Engineer: The target is a dehydrogenase from Mucilaginibacter, or possibly one domain of it, and the design is a 63-residue minibinder.

Target sequence: MKTLKTIILGLVILMSFGAANAKSINPPKEKISVNYAVTTYLNAIAHGKNSGLSEVMDSNVKFTMVRGKSMLTYNKDQVLEIFKGSENIEQDCETTVSTSESAPDLTVAKVEMKYKEFTRINYLTLANTVDGWKITSIYSVFK

Starting binder: MNYLKKAHEILETNKSKEEKKEAFKELYEEIKKSDDYSDPAKTVIYVQIEYMMMKKLGMKLDD

Computed backbone of the complex, before any changes:
């Protein structure tokens, strides 16, 4: 026989293969944090290390890059193509990162890349989704 | 290839602004002909080189 423990385990195991185990197999504690999303972006843009980049970007992310008095816009697939092109290329710049919570579910991060001749500033907007914090927009400018 | 480093090296030469502009044009053509990059990736590189040229030489790449 089975004690009450064994019966409960038996029911959980059966439901686990169908319903309950699907929930206990749920991704572990990986709600994406602001720090993880921003660090993942920094690793990609400054070091060419693209691991996790697609996961921290929302499917509808919009990348805007200022070019003189006009703006280039790119969707997620194009952003991933851009980062693939710089994979494993170390940027010769000093980086600084700051974050500001603008609202409970909205954070803005500023990622500055200071090269010898210019600075590239990347403003990231992050939203708190069911999967955690995701980058929803990237806005790059130069000074 | 580190195109920003090549652009920096062009600026460090002891050449005239016009000679440096020609070297930047050659660099632009090198990137344009590359098969290693998608068009969005090339464009991002162009934007950075164009900004660098305008800021340091007061010149534009476009013809």
């Amino acid at each position: 026989m089975k004690t009450l423990k064994t019966i409960i385990l038996g029911l959980v195991i059966l439901m686990s293969f169908g319903a309950a185990n699907a929930k206990s197999i749920n991704p572990p504690k990986e709600k994406i944090s602001v720090n993880y999303a921003v660090t993942t972006y920094l690793n990609a843009i400054a070091h060419g290390k693209n691991s996790g980049l697609s996961e921290v970007m929302d499917s509808n992310v919009k990348f805007t890059m200022v070019r003189g008095k006009s703006m280039l816009t790119y969707n997620k697939d194009q952003v991933l193509e851009i980062f693939k092109g710089s994979e494993n290329i170390e940027q010769d710049c000093e980086t600084t990162v700051s974050t500001s919570e603008s609202a409970p579910d909205l954070t803005v991060a500023k990622v500055e890349m200071k090269y010898k001749e210019f600075t590239r500033i990347n403003y990231l907007t992050l939203a708190n989704t069911v999967d955690g914090w995701k980058i929803t927009s990237i806005y790059s400018v130069f000074k | 290839m580190n195109y920003l480093k090549k652009a920096h090296e062009i600026l460090e030469t002891n050449k005239s602004k016009e000679e440096k502009k020609e070297a930047f044009k050659e660099l632009y053509e090198e990137i344009k002909k590359s098969d290693d990059y998608s068009d969005p990736a090339k464009t991002v590189i162009y934007v950075q080189i164009e900004y660098m040229m305008m800021k340091k030489l007061g010149m534009k790449l476009d013809d």

What does the site look like?

Analyst: It spans target strand residues such as M65, R67, Y74 and F142, a helix carrying E81 and I82, and a loop bearing E117 and F118. The binder meets it mainly through helix 3, with help from helix 1. Every structure and outcome here is computed, and none is measured.

Engineer: Each round mutates the parent sequence, the best design so far. How does A41K fare?

Analyst: It is predicted to be severely damaging. In helix 3, A41 only grazes target E81 and I82, and with lysine the binder cannot be placed reliably. There may be too little room for a long side chain.

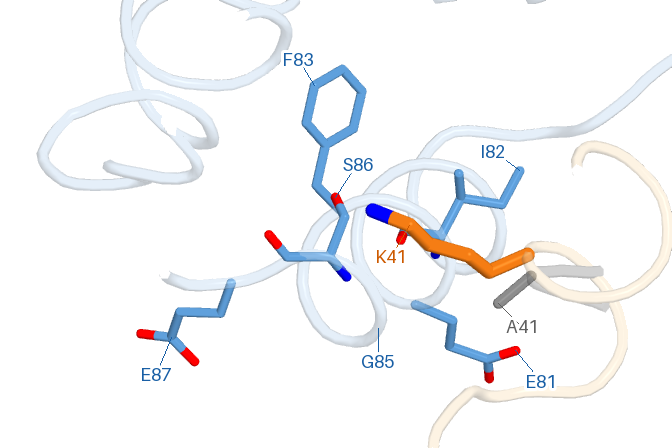
A41K overlaid on the parent's pose near target E81 and I82, with the old side chain gray, the new one orange and target residues blue. Only one of the repeated predictions is pictured each time, with dashes for its possible hydrogen bonds; some don't hold up in repeat predictions, and the text doesn't count them.

Engineer: What about K55E, further along that helix?

Analyst: The prediction is strongly damaging. K55 hydrogen-bonds to the backbone of target K143, whereas glutamate loses that bond and just brushes target E117. Bringing two acids together may add to the cost.

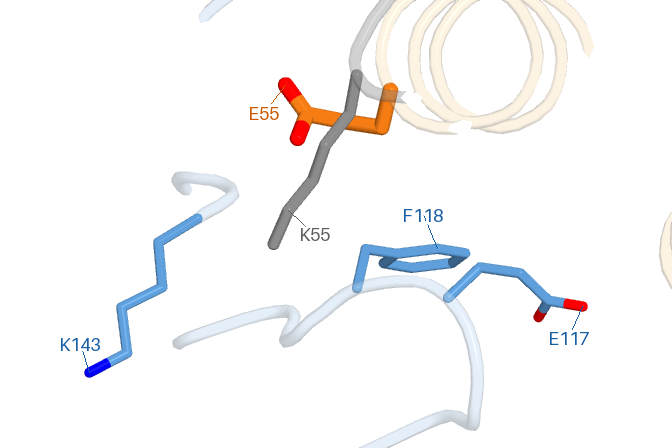
K55E beside target E117, F118 and K143.

Engineer: And E50D?

Analyst: This is predicted to be advantageous, so it enters the parent sequence. Either acid forms a salt bridge with target R67, but the shorter one may let helix 3 settle differently. Binder T43, Y46 and Q48 gain contact with target M65, R67 and F118, respectively, although Q48 and K55 lose their hydrogen bonds to the target.

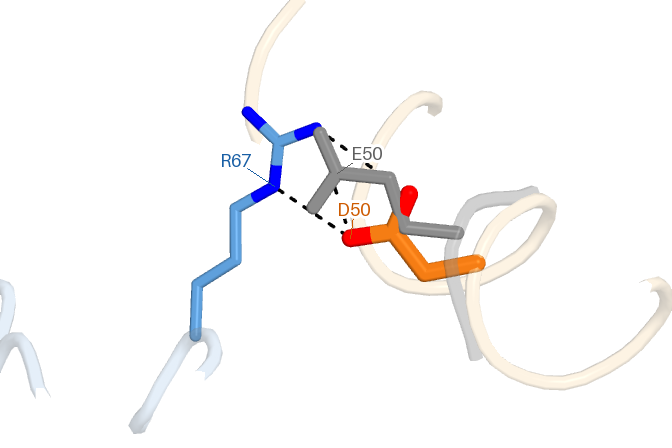
E50D with target R67.

Engineer: What happens with V44P and K56Q together?

Analyst: They are predicted to be highly damaging, leaving no trustworthy model of the complex. V44 rests against target M65 and I82, and K56 against target E117. Proline probably disrupts helix 3, but its effect cannot be separated from the glutamine's.

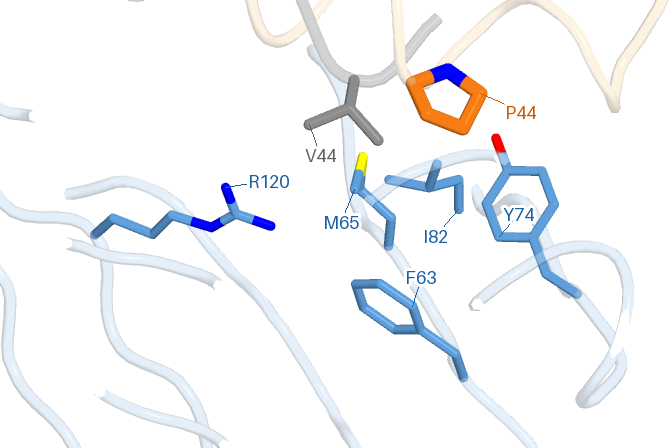
V44P among target F63, M65 and I82.

Engineer: How does V47A compare with the parent sequence?

Analyst: It is predicted to be very damaging. Valine nestles among target M65, R67 and F142, while alanine reaches only R67. Trimming this helix 3 side chain likely leaves a hydrophobic patch underfilled.

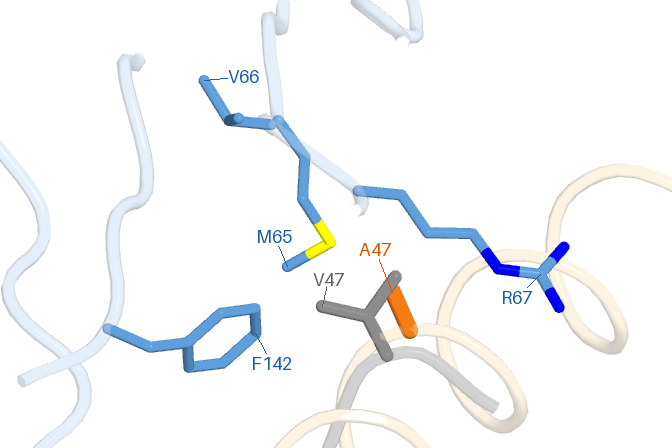
V47A facing target M65, R67 and F142.

Engineer: This round combines N2D and Y46L. What is the result?

Analyst: The pair is predicted to be advantageous, and both carry forward. Near the binder's N-terminus, position 2 touches target I89 either way, while in helix 3 leucine gives up tyrosine's contact with target R67. Binder Y51 now lies against R67 and hydrogen-bonds to the target's V66 backbone, and binder Q48 regains its bond to target R120. That rearrangement may explain the gain, though neither mutation can be credited alone.

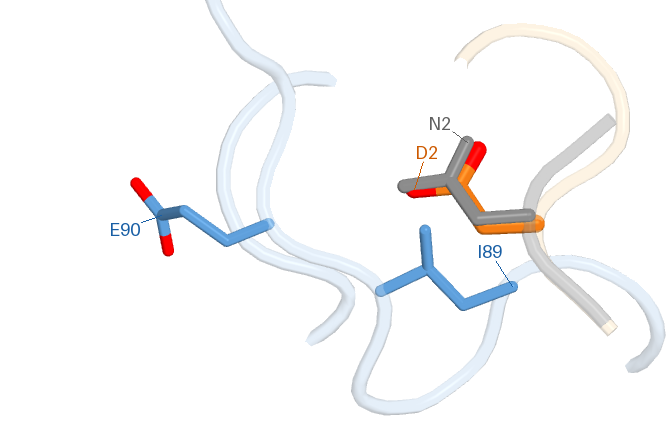
N2D near target I89 and E90.

Engineer: What does A23D do in helix 2?

Analyst: It is predicted to be tolerated, with no real change, so the parent sequence stands. Neither residue makes lasting contact with the target. A new hydrogen bond between binder S38 and target E81 brings no evident benefit.

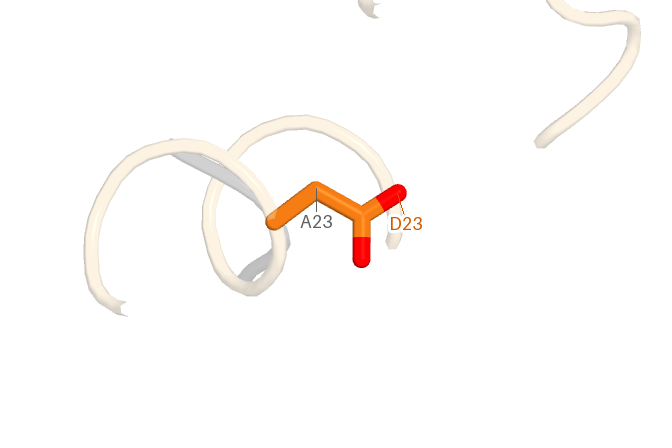
A23D, with no target residue close enough to draw.

Engineer: And Y37H, in the loop before helix 3?

Analyst: That is predicted to be tolerated but neutral, and it is not kept. Both rings lie against target G85, and histidine adds a hydrogen bond to its backbone. Such a bond may do little more than replace one to water.

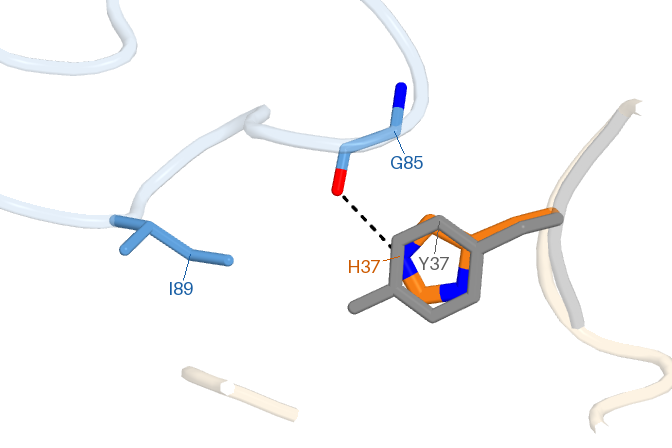
Y37H near target G85 and I89.

Engineer: What about L61E, in the binder's tail?

Analyst: This mutation is predicted to be damaging. L61 leans on target R67 and hydrogen-bonds to it through its own backbone, while glutamate holds no stable contact. Despite the complementary charge, nonpolar packing seems to secure the tail better. Binder Y51 also loses hold of target V66 and R67.

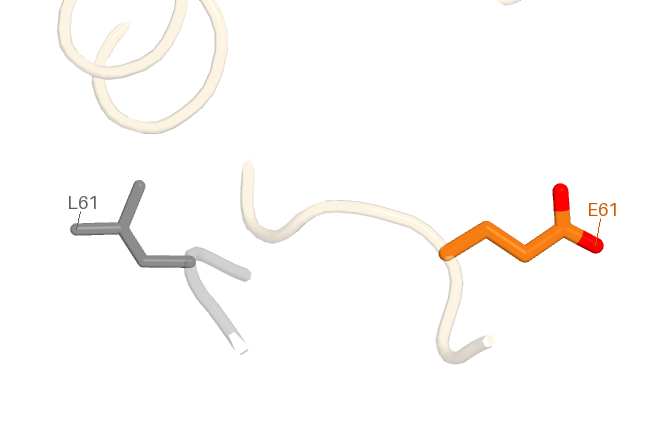
L61E, with the old binder overlaid on the new pose and no target residue near enough to draw.

Engineer: How do V44E and L61W fare together?

Analyst: They are predicted to be damaging. E44 keeps valine's contacts with target M65 and I82 and adds a salt bridge to target R120. W61 stays against target R67 but loses the backbone hydrogen bond. Either that loss or burying a charge among hydrophobic residues could outweigh the new bridge.

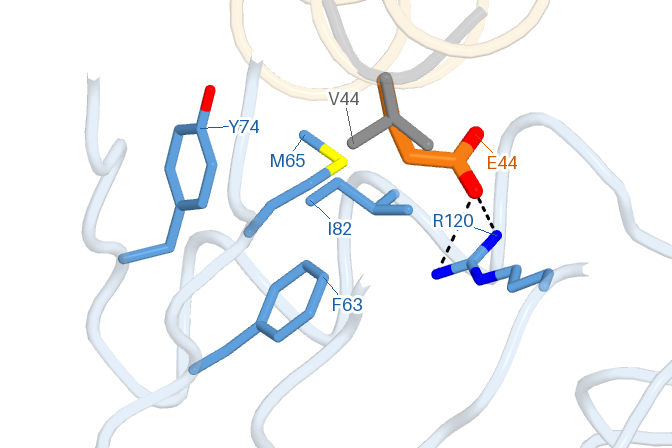
V44E among target M65, I82 and R120.

Engineer: What comes of H8K in helix 1?

Analyst: It is predicted to be tolerated, about level with the parent sequence, which stays. Histidine touches target K116 and hydrogen-bonds to target E117. Lysine still touches E117 but forms a salt bridge with target D92, so gains and losses may cancel.

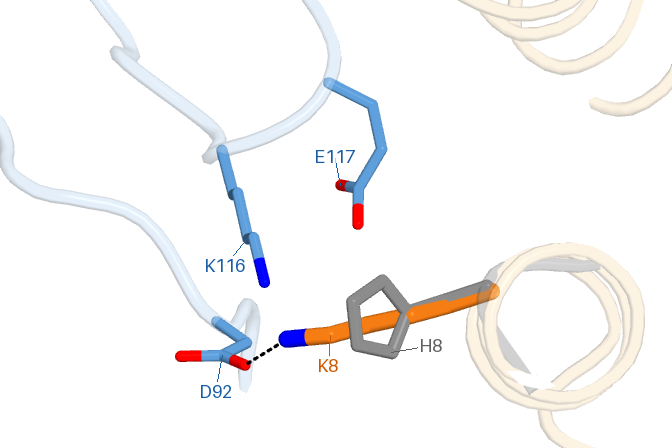
H8K with target D92, K116 and E117.

Engineer: And Y37L with T43N?

Analyst: This combination is predicted to be advantageous and becomes the parent sequence. Leucine preserves the contact with target G85. In helix 3, T43 hardly reaches target L72 and Y74, whereas asparagine sits against the first and hydrogen-bonds to the second. Binder V44 and V47 also gain contact with target F63 and L72, respectively. This suggests a snugger helix, though the round does not isolate either mutation.

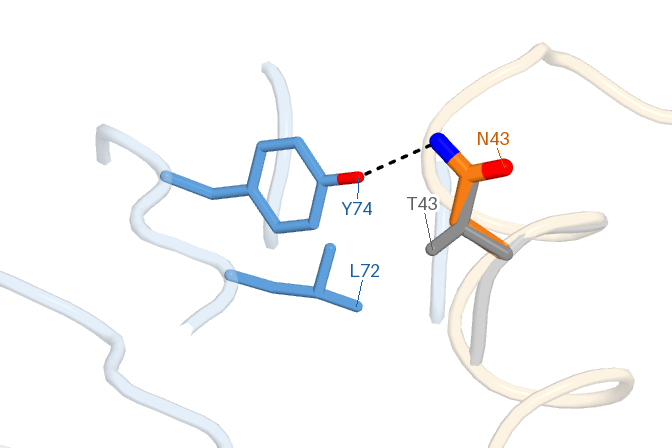
T43N beside target L72 and Y74.

Engineer: What follows from L37H plus V47R?

Analyst: The outcome is predicted to be severely damaging. Histidine keeps the contact with target G85 and adds a backbone hydrogen bond. Arginine retains valine's neighbors but brings a positive charge close to target R67. Since H37 is tolerated in an earlier background, repulsion or crowding at position 47 is the likelier cause.

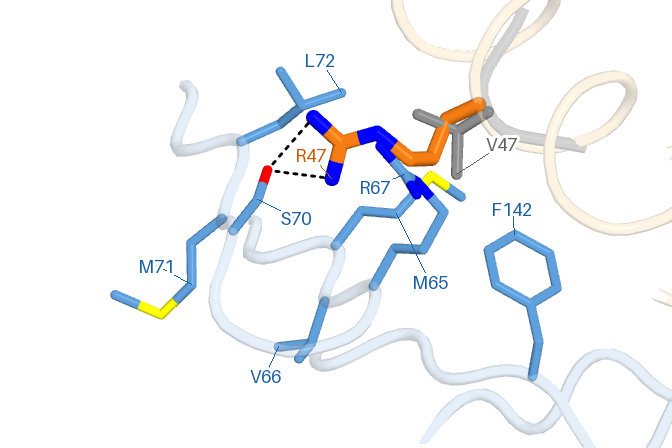
V47R among target M65, R67, L72 and F142.

Engineer: How about S38N, in the loop before helix 3?

Analyst: It is predicted to be strongly damaging. Both residues touch target E81, and asparagine adds a hydrogen bond to it. Elsewhere, binder L61 loses contact with target G68, but the contacts do not explain so large a drop.

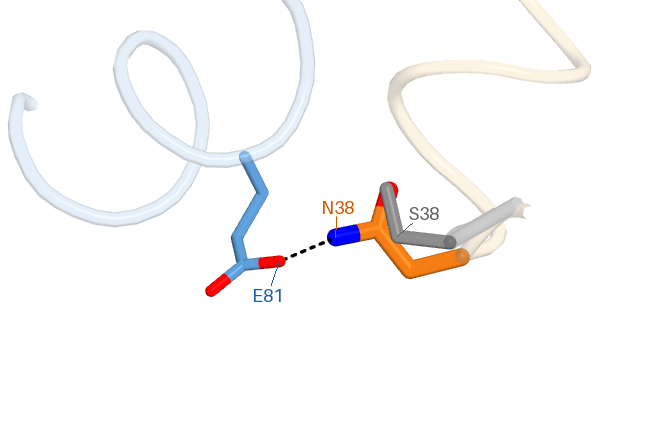
S38N next to target E81.

Engineer: What does H8R do?

Analyst: Arginine is predicted to be tolerated, making little difference, and is not adopted. It replaces histidine's hydrogen bond to target E117 with a salt bridge, and binder E12 pairs with target K116. Lost packing by binder L11 and V47 may offset those gains.

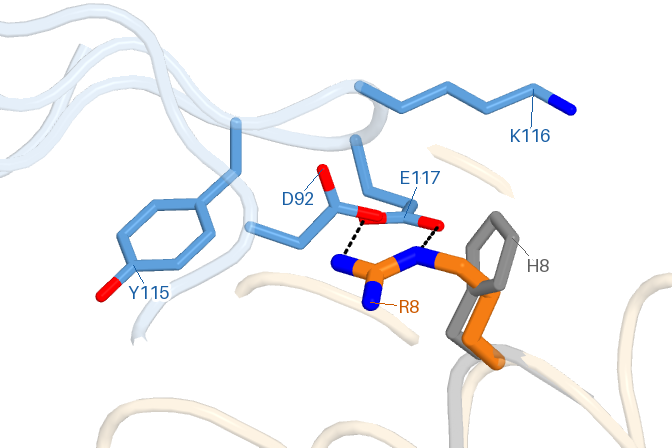
H8R near target K116 and E117.

Engineer: And L37A with K55I?

Analyst: Together they are predicted to be very damaging. Alanine scarcely reaches target G85, where leucine makes steady contact. Isoleucine trades lysine's glancing contacts with target E117, F118 and K143 for packing against F118, and binder Y51 comes away from target R67. Either mutation could be responsible.

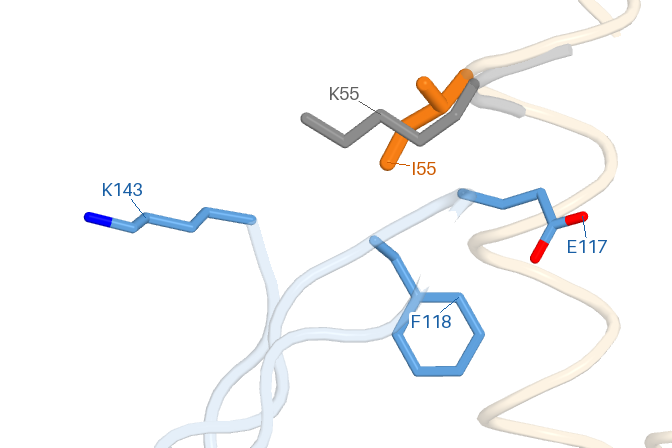
K55I beside target E117, F118 and K143.

Engineer: Which design comes out best overall?

Analyst: The one carrying N2D, Y37L, T43N, Y46L and E50D. It is predicted to be far better than the start, with a confidently modelled interface.

Final binder: MDYLKKAHEILETNKSKEEKKEAFKELYEEIKKSDDLSDPAKNVILVQIDYMMMKKLGMKLDD

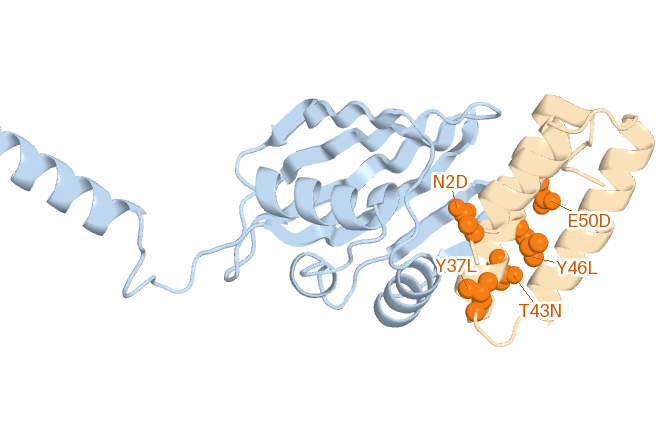
The whole final complex, with the target pale blue, the binder pale orange and side chains that differ from the start as orange spheres.

Engineer: So what does this target want from a binder?

Analyst: The predictions favor a helix with compact hydrophobic residues at its center: binder P40, V44 and V47, covering the target patch around M65, I82 and F142. Polar partners surround them, with binder N43 bonding to target Y74, Q48 to target R120, and Y51 to the target backbone at V66 and G68. Target R67 is best served by a short acid at binder position 50 and leucine at 61.

On the binder, they also favor keeping small residues at 38 and 41, lysine at 55, and leucine or a ring at 37, while positions 8 and 23 are more forgiving. They disfavor shrinking V47 or placing glutamate at 55 or 61. With less certainty, because those mutations come in pairs, they argue against proline or an acid at 44 and arginine at 47. An extra hydrogen bond or salt bridge alone does not reliably improve predicted binding.